The target is ribonuclease Z from Aquirufa.

Target sequence: MDKTAYQSIDHYIESQDVDKHDRLQVIRKIMQQLIPESVEVISYHMPAFKWKGKIVAYFGAFKDHISLFPHASCIEAFQDQSKNYVMSKGTIQFPMNKELPQGLIREMIQFRIQEMELQIKMKKSK

Starting nanobody, numbered sequentially along its chain: EVQLVESGGGVVQPGGSLRLSCAASGFTLSRYVMYWYRQAAGIERELIASIYPVGYTFYADSVKGRFTISRDNSENTMYLQMNSLRAEDTGLYYCVKMPFYILERPIGDDVWGQGTLVTVSS

Structure prediction before any mutation:
């Protein structure tokens, strides 16, 4: 598959089907709001947010859904709250025929923020 | 006032068990990330277990399979069940409350208990 060298999240979104644009922008806005000091990046040919040197989550558009990649620990932590969505080890799919679950997405990103803070504490000695 | 009071420490033989308690007051324990630290063999500190509001638990490799973190929301208390204790588990054990986050910014600092001493010796 030809891999477009996306220059930014703006470029990525404009390159997707028009029906995906609003949902991609909603996820981007959630990430910006929750982690305003984060950096937007393109990694693995899709949007991601990096905070304190590490990826918080990736997201991207697919044929019939938007996927969030919030790491396997987050998927494991939210299995009960996410039973209505298709999930794999590190991925949750949000189908285009349902409303985007903004509340759940916010909770998953907040979990990632807290998890990343604890991982930093684990690596530091006093 | 937010307070954390650890109890349940003591002297135990290798292979033995202890259960630590962390009684919380001034806040609802289940709404915050809570964790246990230990300071073993002098000054080295180690985060060993955590529990998230959603119920997810994490363990350091050094204690995984031997220690279990839990909470009882009706008692506003967190527990650490420590089984198969080893000499290297000796240390001061602290219960810690992570601050609430608005956006990515913490509101205040971590709150620490006073610590409870665990001694594993033959």
């Amino acid at each position: 598959m030809d891999k477009t060298a996306y220059q930014s999240i703006d470029h990525y979104i404009e390159s997707q089907d028009v029906d995906k644009h609003d949902r991609l922008q909603v996820i981007r806005k959630i990430m910006q709001q929750l982690i305003p000091e984060s950096v937007e990046v393109i990694s693995y040919h899709m949007p991601a947010f990096k905070w304190k040197g590490k990826i918080v989550a990736y997201f991207g558009a697919f044929k019939d859904h938007i996927s969030l990649f919030p790491h396997a620990s987050c998927i494991e932590a939210f299995q009960d709250q996410s039973k209505n969505y298709v999930m794999s080890k590190g991925t949750i799919q949000f189908p285009m025929n349902k409303e985007l679950p903004q509340g759940l997405i916010r909770e998953m990103i907040q979990f990632r923020i807290q998890e990343m803070e604890l991982q930093i504490k684990m690596k530091k000695s006093k | 006032e937010v307070q954390l009071v650890e109890s349940g420490g003591g002297v135990v033989q290798p292979g033995g068990s202890l259960r630590l308690s962390c009684a919380a007051s001034g806040f609802t324990l289940s709404r915050y990330v809570m964790y246990w630290y230990r300071q073993a063999a002098g000054i080295e500190r180690e985060l060993i277990a955590s529990i998230y509001p959603v119920g997810y638990t994490f363990y350091a490799d050094s204690v995984k399979g031997r220690f279990t973190i839990s909470r009882d929301n009706s008692e506003n208390t967190m527990y650490l069940q420590m089984n198969s204790l080893r000499a290297e588990d000796t240390g001061l054990y602290y219960c810690v409350k992570m601050p609430f986050y608005i956006l990515e910014r913490p509101i205040g600092d971590d709150v620490w208990g006073q610590g409870t001493l665990v001694t594993v010796s033959s």

All structures and binding outcomes here are computational predictions, and none has been measured.

With V54G, the nanobody likely ranks far below the starting design as a binder. V54, in CDR2, rests against the target's F78 and F111. Glycine has no side chain to offer these aromatic rings, so lost hydrophobic packing is a plausible cause, although the variant has no reliable modelled pose to confirm it. The starting design remains the current lead.

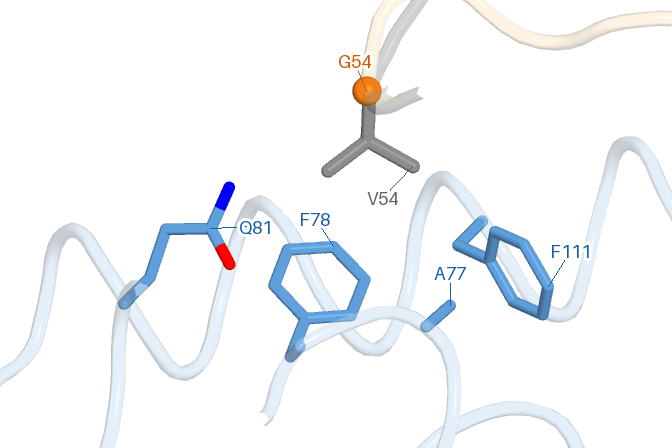
V54G beside target A77, F78, Q81 and F111, with the old side chain in gray, the new residue in orange and the target's residues in blue. Here and below, any dashes link polar atoms that lie close in one sampled model; the text goes by what most predictions agree on, which may be fewer bonds.

Next is a candidate carrying Y101I and L103G, which is predicted to bind far less well than the current lead. In the lead's CDR3, Y101 lies against target E117 and L103 against target P36. The double mutant cannot be placed with confidence, and this comparison cannot assign the loss to either mutation.

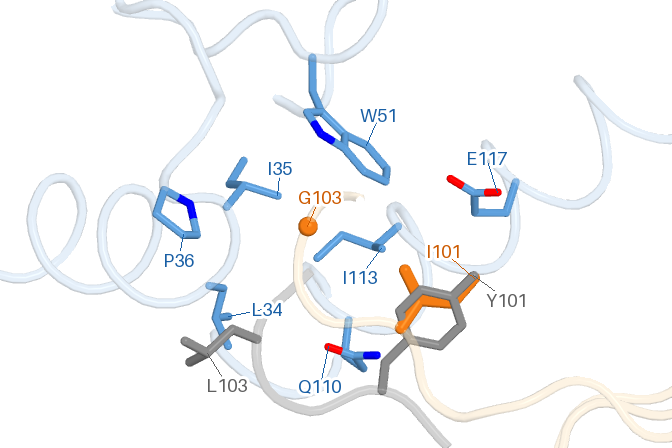
Y101I and L103G near target L34, P36, I113 and E117.

Summed up briefly, the prediction for Y52M with V54T is far worse. Y52, in CDR2, spreads its ring across F111, Q114, E115 and L118 on a target helix. Methionine gives up that flat surface, while threonine brings a hydroxyl to where V54 meets the target's phenylalanines. Either could be costly, but the new contacts are uncertain.

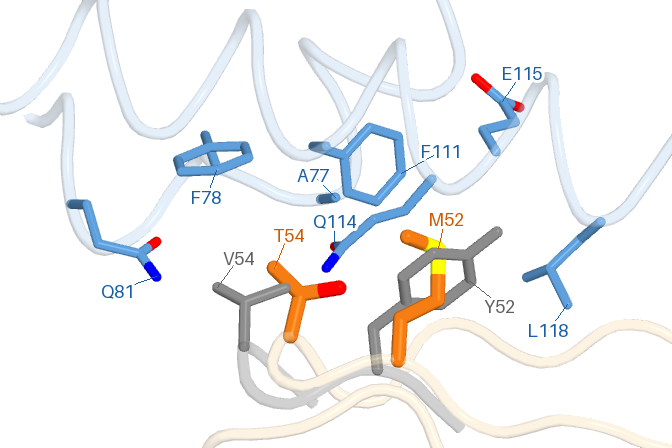
Y52M and V54T with target F78, F111, Q114, E115 and L118.

Should D110K be adopted, the target is expected to be held much more weakly. D110, in CDR3, forms a salt bridge with target K121. No dependable pose emerges for the mutant, but the likely chemistry is simple: reversing the charge turns attraction into repulsion between two lysines.

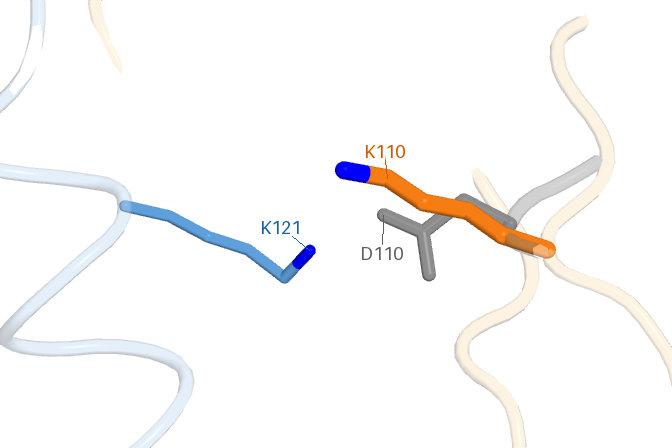
D110K and target K121.

With Y101I alone, the nanobody likely ranks alongside the current lead as a binder. Isoleucine keeps the contact with target E117, adds one with the hydrophobic I113, and makes a backbone hydrogen bond to target Q110. Further along CDR3, E104 loses its backbone hydrogen bond with target L34. The gains and the loss may cancel, and the lead keeps its tyrosine.

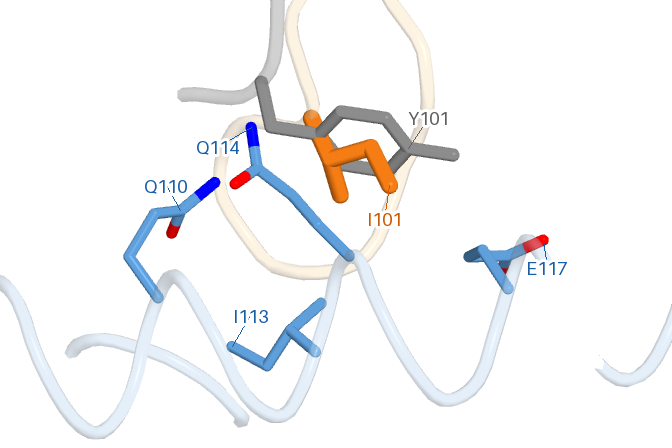
Y101I among target Q110, I113, Q114 and E117.

Here is the binder carrying M98S, which falls far short of the current lead in predicted binding. M98, in CDR3, lies along the target's Q114, E117 and L118. The mutant's placement is uncertain, but a short, polar serine probably cannot cover the helix surface that the long, flexible methionine reaches.

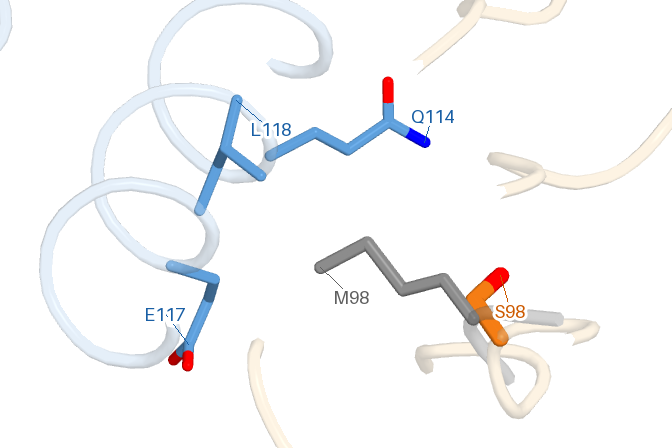
M98S facing target Q114, E117 and L118.

The computed verdict on Y52G is much worse. It removes the whole CDR2 side chain that covers target F111, Q114, E115 and L118, and no trustworthy pose remains. Because this mutation comes alone, it gives direct reason to infer that Y52 is an anchor.

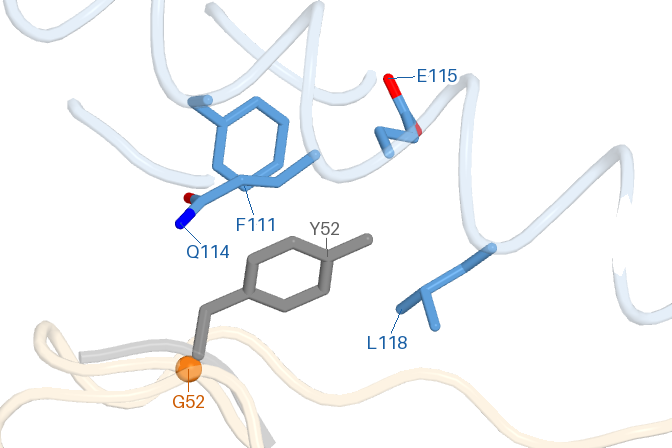
Y52G opposite target F111, Q114, E115 and L118.

If V54L is adopted, the modelled hold on the target becomes far weaker. Leucine is hydrophobic like valine, yet it yields no convincing pose against target F78 and F111. Since glycine also fares badly here, the site seems to select for size and shape, with glycine too small and leucine perhaps too long.

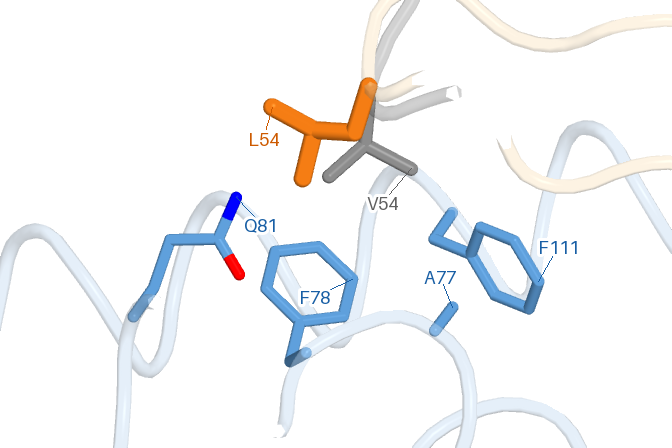
V54L next to target A77, F78, Q81 and F111.

With Y52H and Y101R, the candidate likely binds far more poorly than the current lead. Histidine offers a smaller, more polar ring to the target helix around F111 and L118. Arginine might in principle pair with target E117, which Y101 touches, but there is no reliable structure to support that. The two effects cannot be separated.

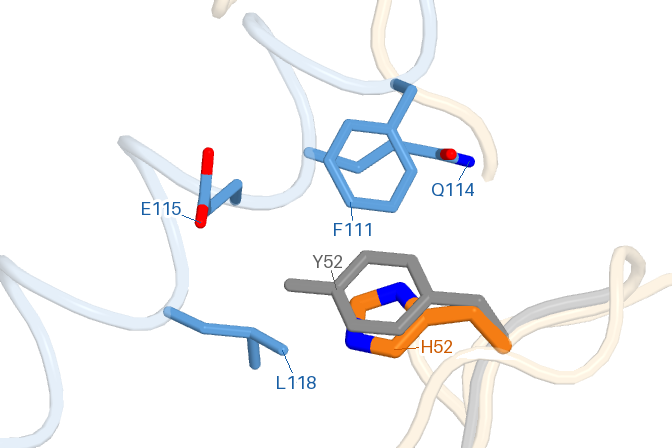
Y52H with target F111, Q114, E115 and L118.

Now take the binder carrying L103G alone, which is predicted to outperform the current lead. Leucine's contact with target P36 goes, and G103 takes over from binder E104 the backbone-to-backbone hydrogen bond with target L34. Its CDR3 neighbors adjust: F100 meets target Q110, I102 settles on target P36, and E104 gains a backbone hydrogen bond to target E37. Glycine's flexibility may let the loop seat more comfortably. This candidate becomes the current lead.

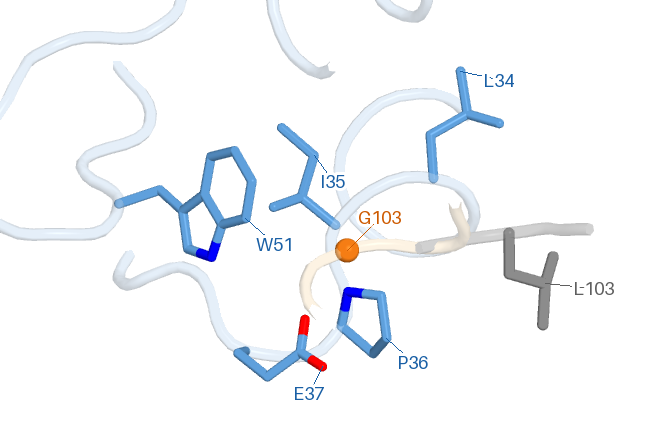
L103G beside target L34, I35, P36, E37 and W51.

In a word, the prediction for G103W is worse. Tryptophan leans on target Q33 and L34, and the backbone bond with L34 passes back to binder E104, which also regains target I35 and P36. However, binder M98 loses target Q114 and E117, and binder F100 loses target Q110. The bulky ring appears to gain local contacts by drawing CDR3 off the helix. The lead keeps G103.

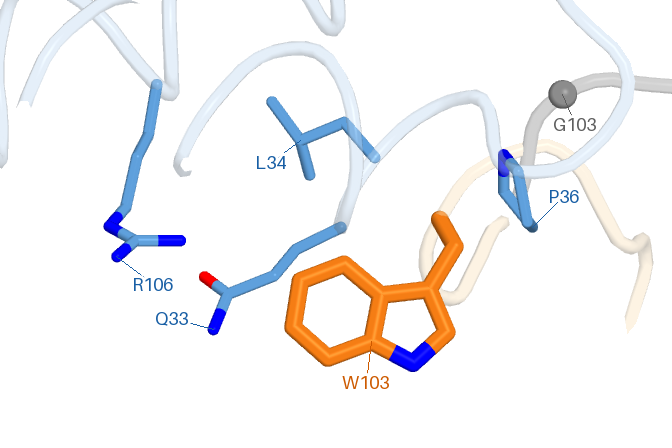
G103W near target Q33, L34, P36 and R106.

Should F100Q and E104G be adopted together, the target is expected to be held more tightly. In CDR3, F100's contact with target Q110 gives way to a glutamine that only grazes target Q114. E104 lies against target E37, W51 and K52, whereas G104 makes the backbone bond with target L34 in place of G103. Binder Y101 also gains contact with target I113 and a hydrogen bond to E117. Removing a negative charge beside the acidic E37 plausibly helps, but neither mutation is tested alone. Both pass into the current lead.

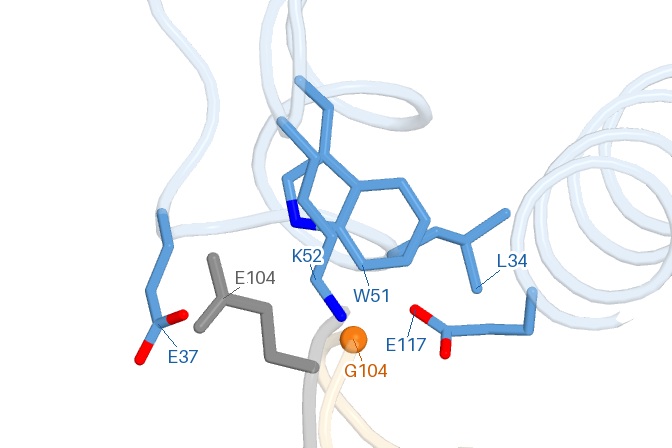
E104G with target L34, E37, W51 and K52.

With Y101I on this background, the nanobody likely ranks above the current lead as a binder. Like tyrosine, isoleucine touches target I113 and E117 and makes a backbone hydrogen bond to Q110, but it lacks the hydrogen bond to E117, so the contacts do not explain the gain. Context appears to matter: the same mutation is neutral in the starting design and far worse when paired with only L103G. Here it is carried forward.

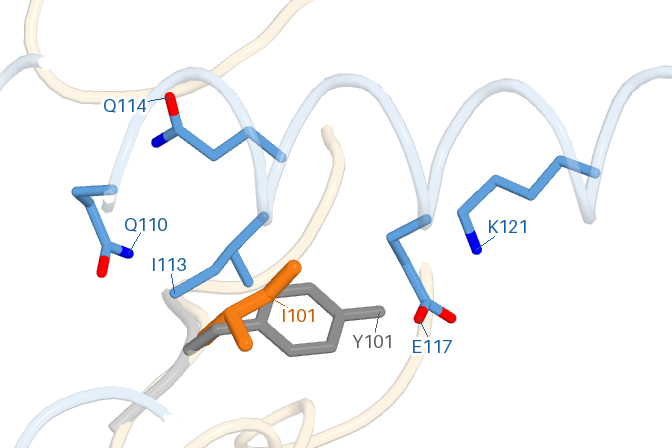
Y101I alongside target Q110, I113, Q114, E117 and K121.

Consider the binder carrying I101K, which is computed to underperform the current lead by a wide margin. Lysine could conceivably pair with target E117, but no credible pose results. I101 also touches target I113, and a charged side chain may suit that nonpolar neighbor less well than isoleucine or tyrosine does.

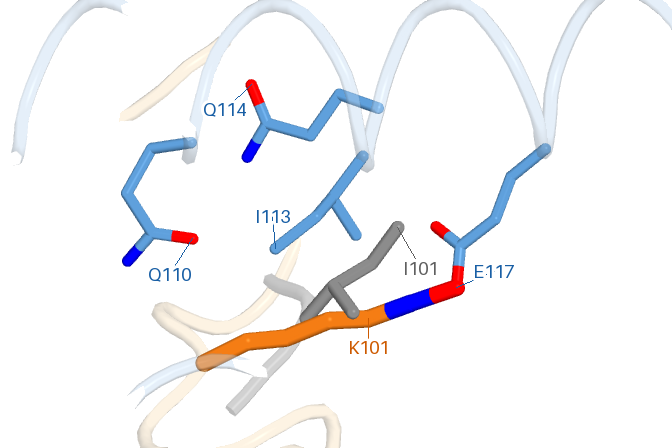
I101K among target Q110, I113, Q114 and E117.

In short, Y52K with P53N is predicted to be far worse. Lysine replaces the ring covering target F111, Q114, E115 and L118. P53 only brushes target Q114, but its rigidity may help shape CDR2. With two mutations and an uncertain pose, the cause stays open.

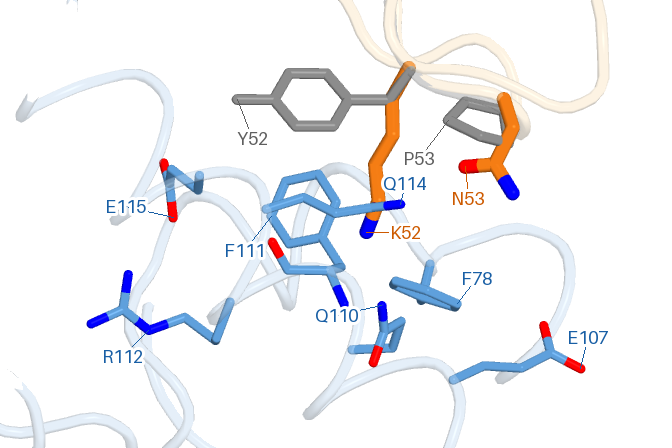
Y52K and P53N near target F78, F111, Q114 and E115.

Were Y56D adopted, the predicted grip on the target would be much weaker. Y56, in CDR2, covers target S73, E76, A77 and F111. The mutant's contacts cannot be assigned reliably, but aspartate probably both forfeits that broad packing and brings a like charge close to E76. The lead keeps Y56.

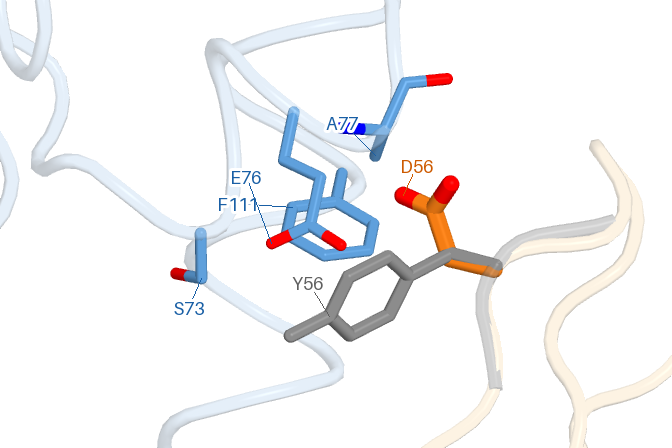
Y56D facing target S73, E76, A77 and F111.

The best design overall carries F100Q, Y101I, L103G and E104G, all in CDR3. It is predicted to bind far better than the starting nanobody, and its interface is modelled with confidence.

Final sequence: EVQLVESGGGVVQPGGSLRLSCAASGFTLSRYVMYWYRQAAGIERELIASIYPVGYTFYADSVKGRFTISRDNSENTMYLQMNSLRAEDTGLYYCVKMPQIIGGRPIGDDVWGQGTLVTVSS

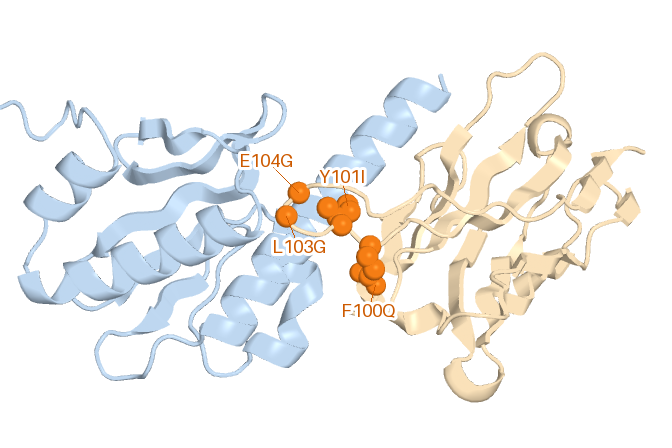
The whole final complex, with the target in pale blue, the binder in pale orange and the side chains that differ from the start as orange spheres.

The predictions favor a binder that covers the target helix from Q110 to S125 and the neighboring patch around A77 and F78. In CDR2, that means broad aromatic side chains at Y52 and Y56, with a compact, branched V54 between them. In CDR3, it means a long nonpolar M98, a hydrophobic residue such as I101, and an acidic D110 to meet target K121. The binder's V33, Y35, Y37, L47 and F58 also line the helix, though no candidate tests them.

Near target L34 and E37, the favored CDR3 has glycines at 103 and 104, with the backbone of G104 bonding to L34 and binder R105 forming a salt bridge with E37. The predictions argue against losing the ring at binder position 52, shrinking or lengthening 54, placing an acid at 56, shortening 98, putting lysine at 101 or 110, and adding bulk at 103. They also favor judging CDR3 mutations in combination, since one substitution can fare very differently as its neighbors change.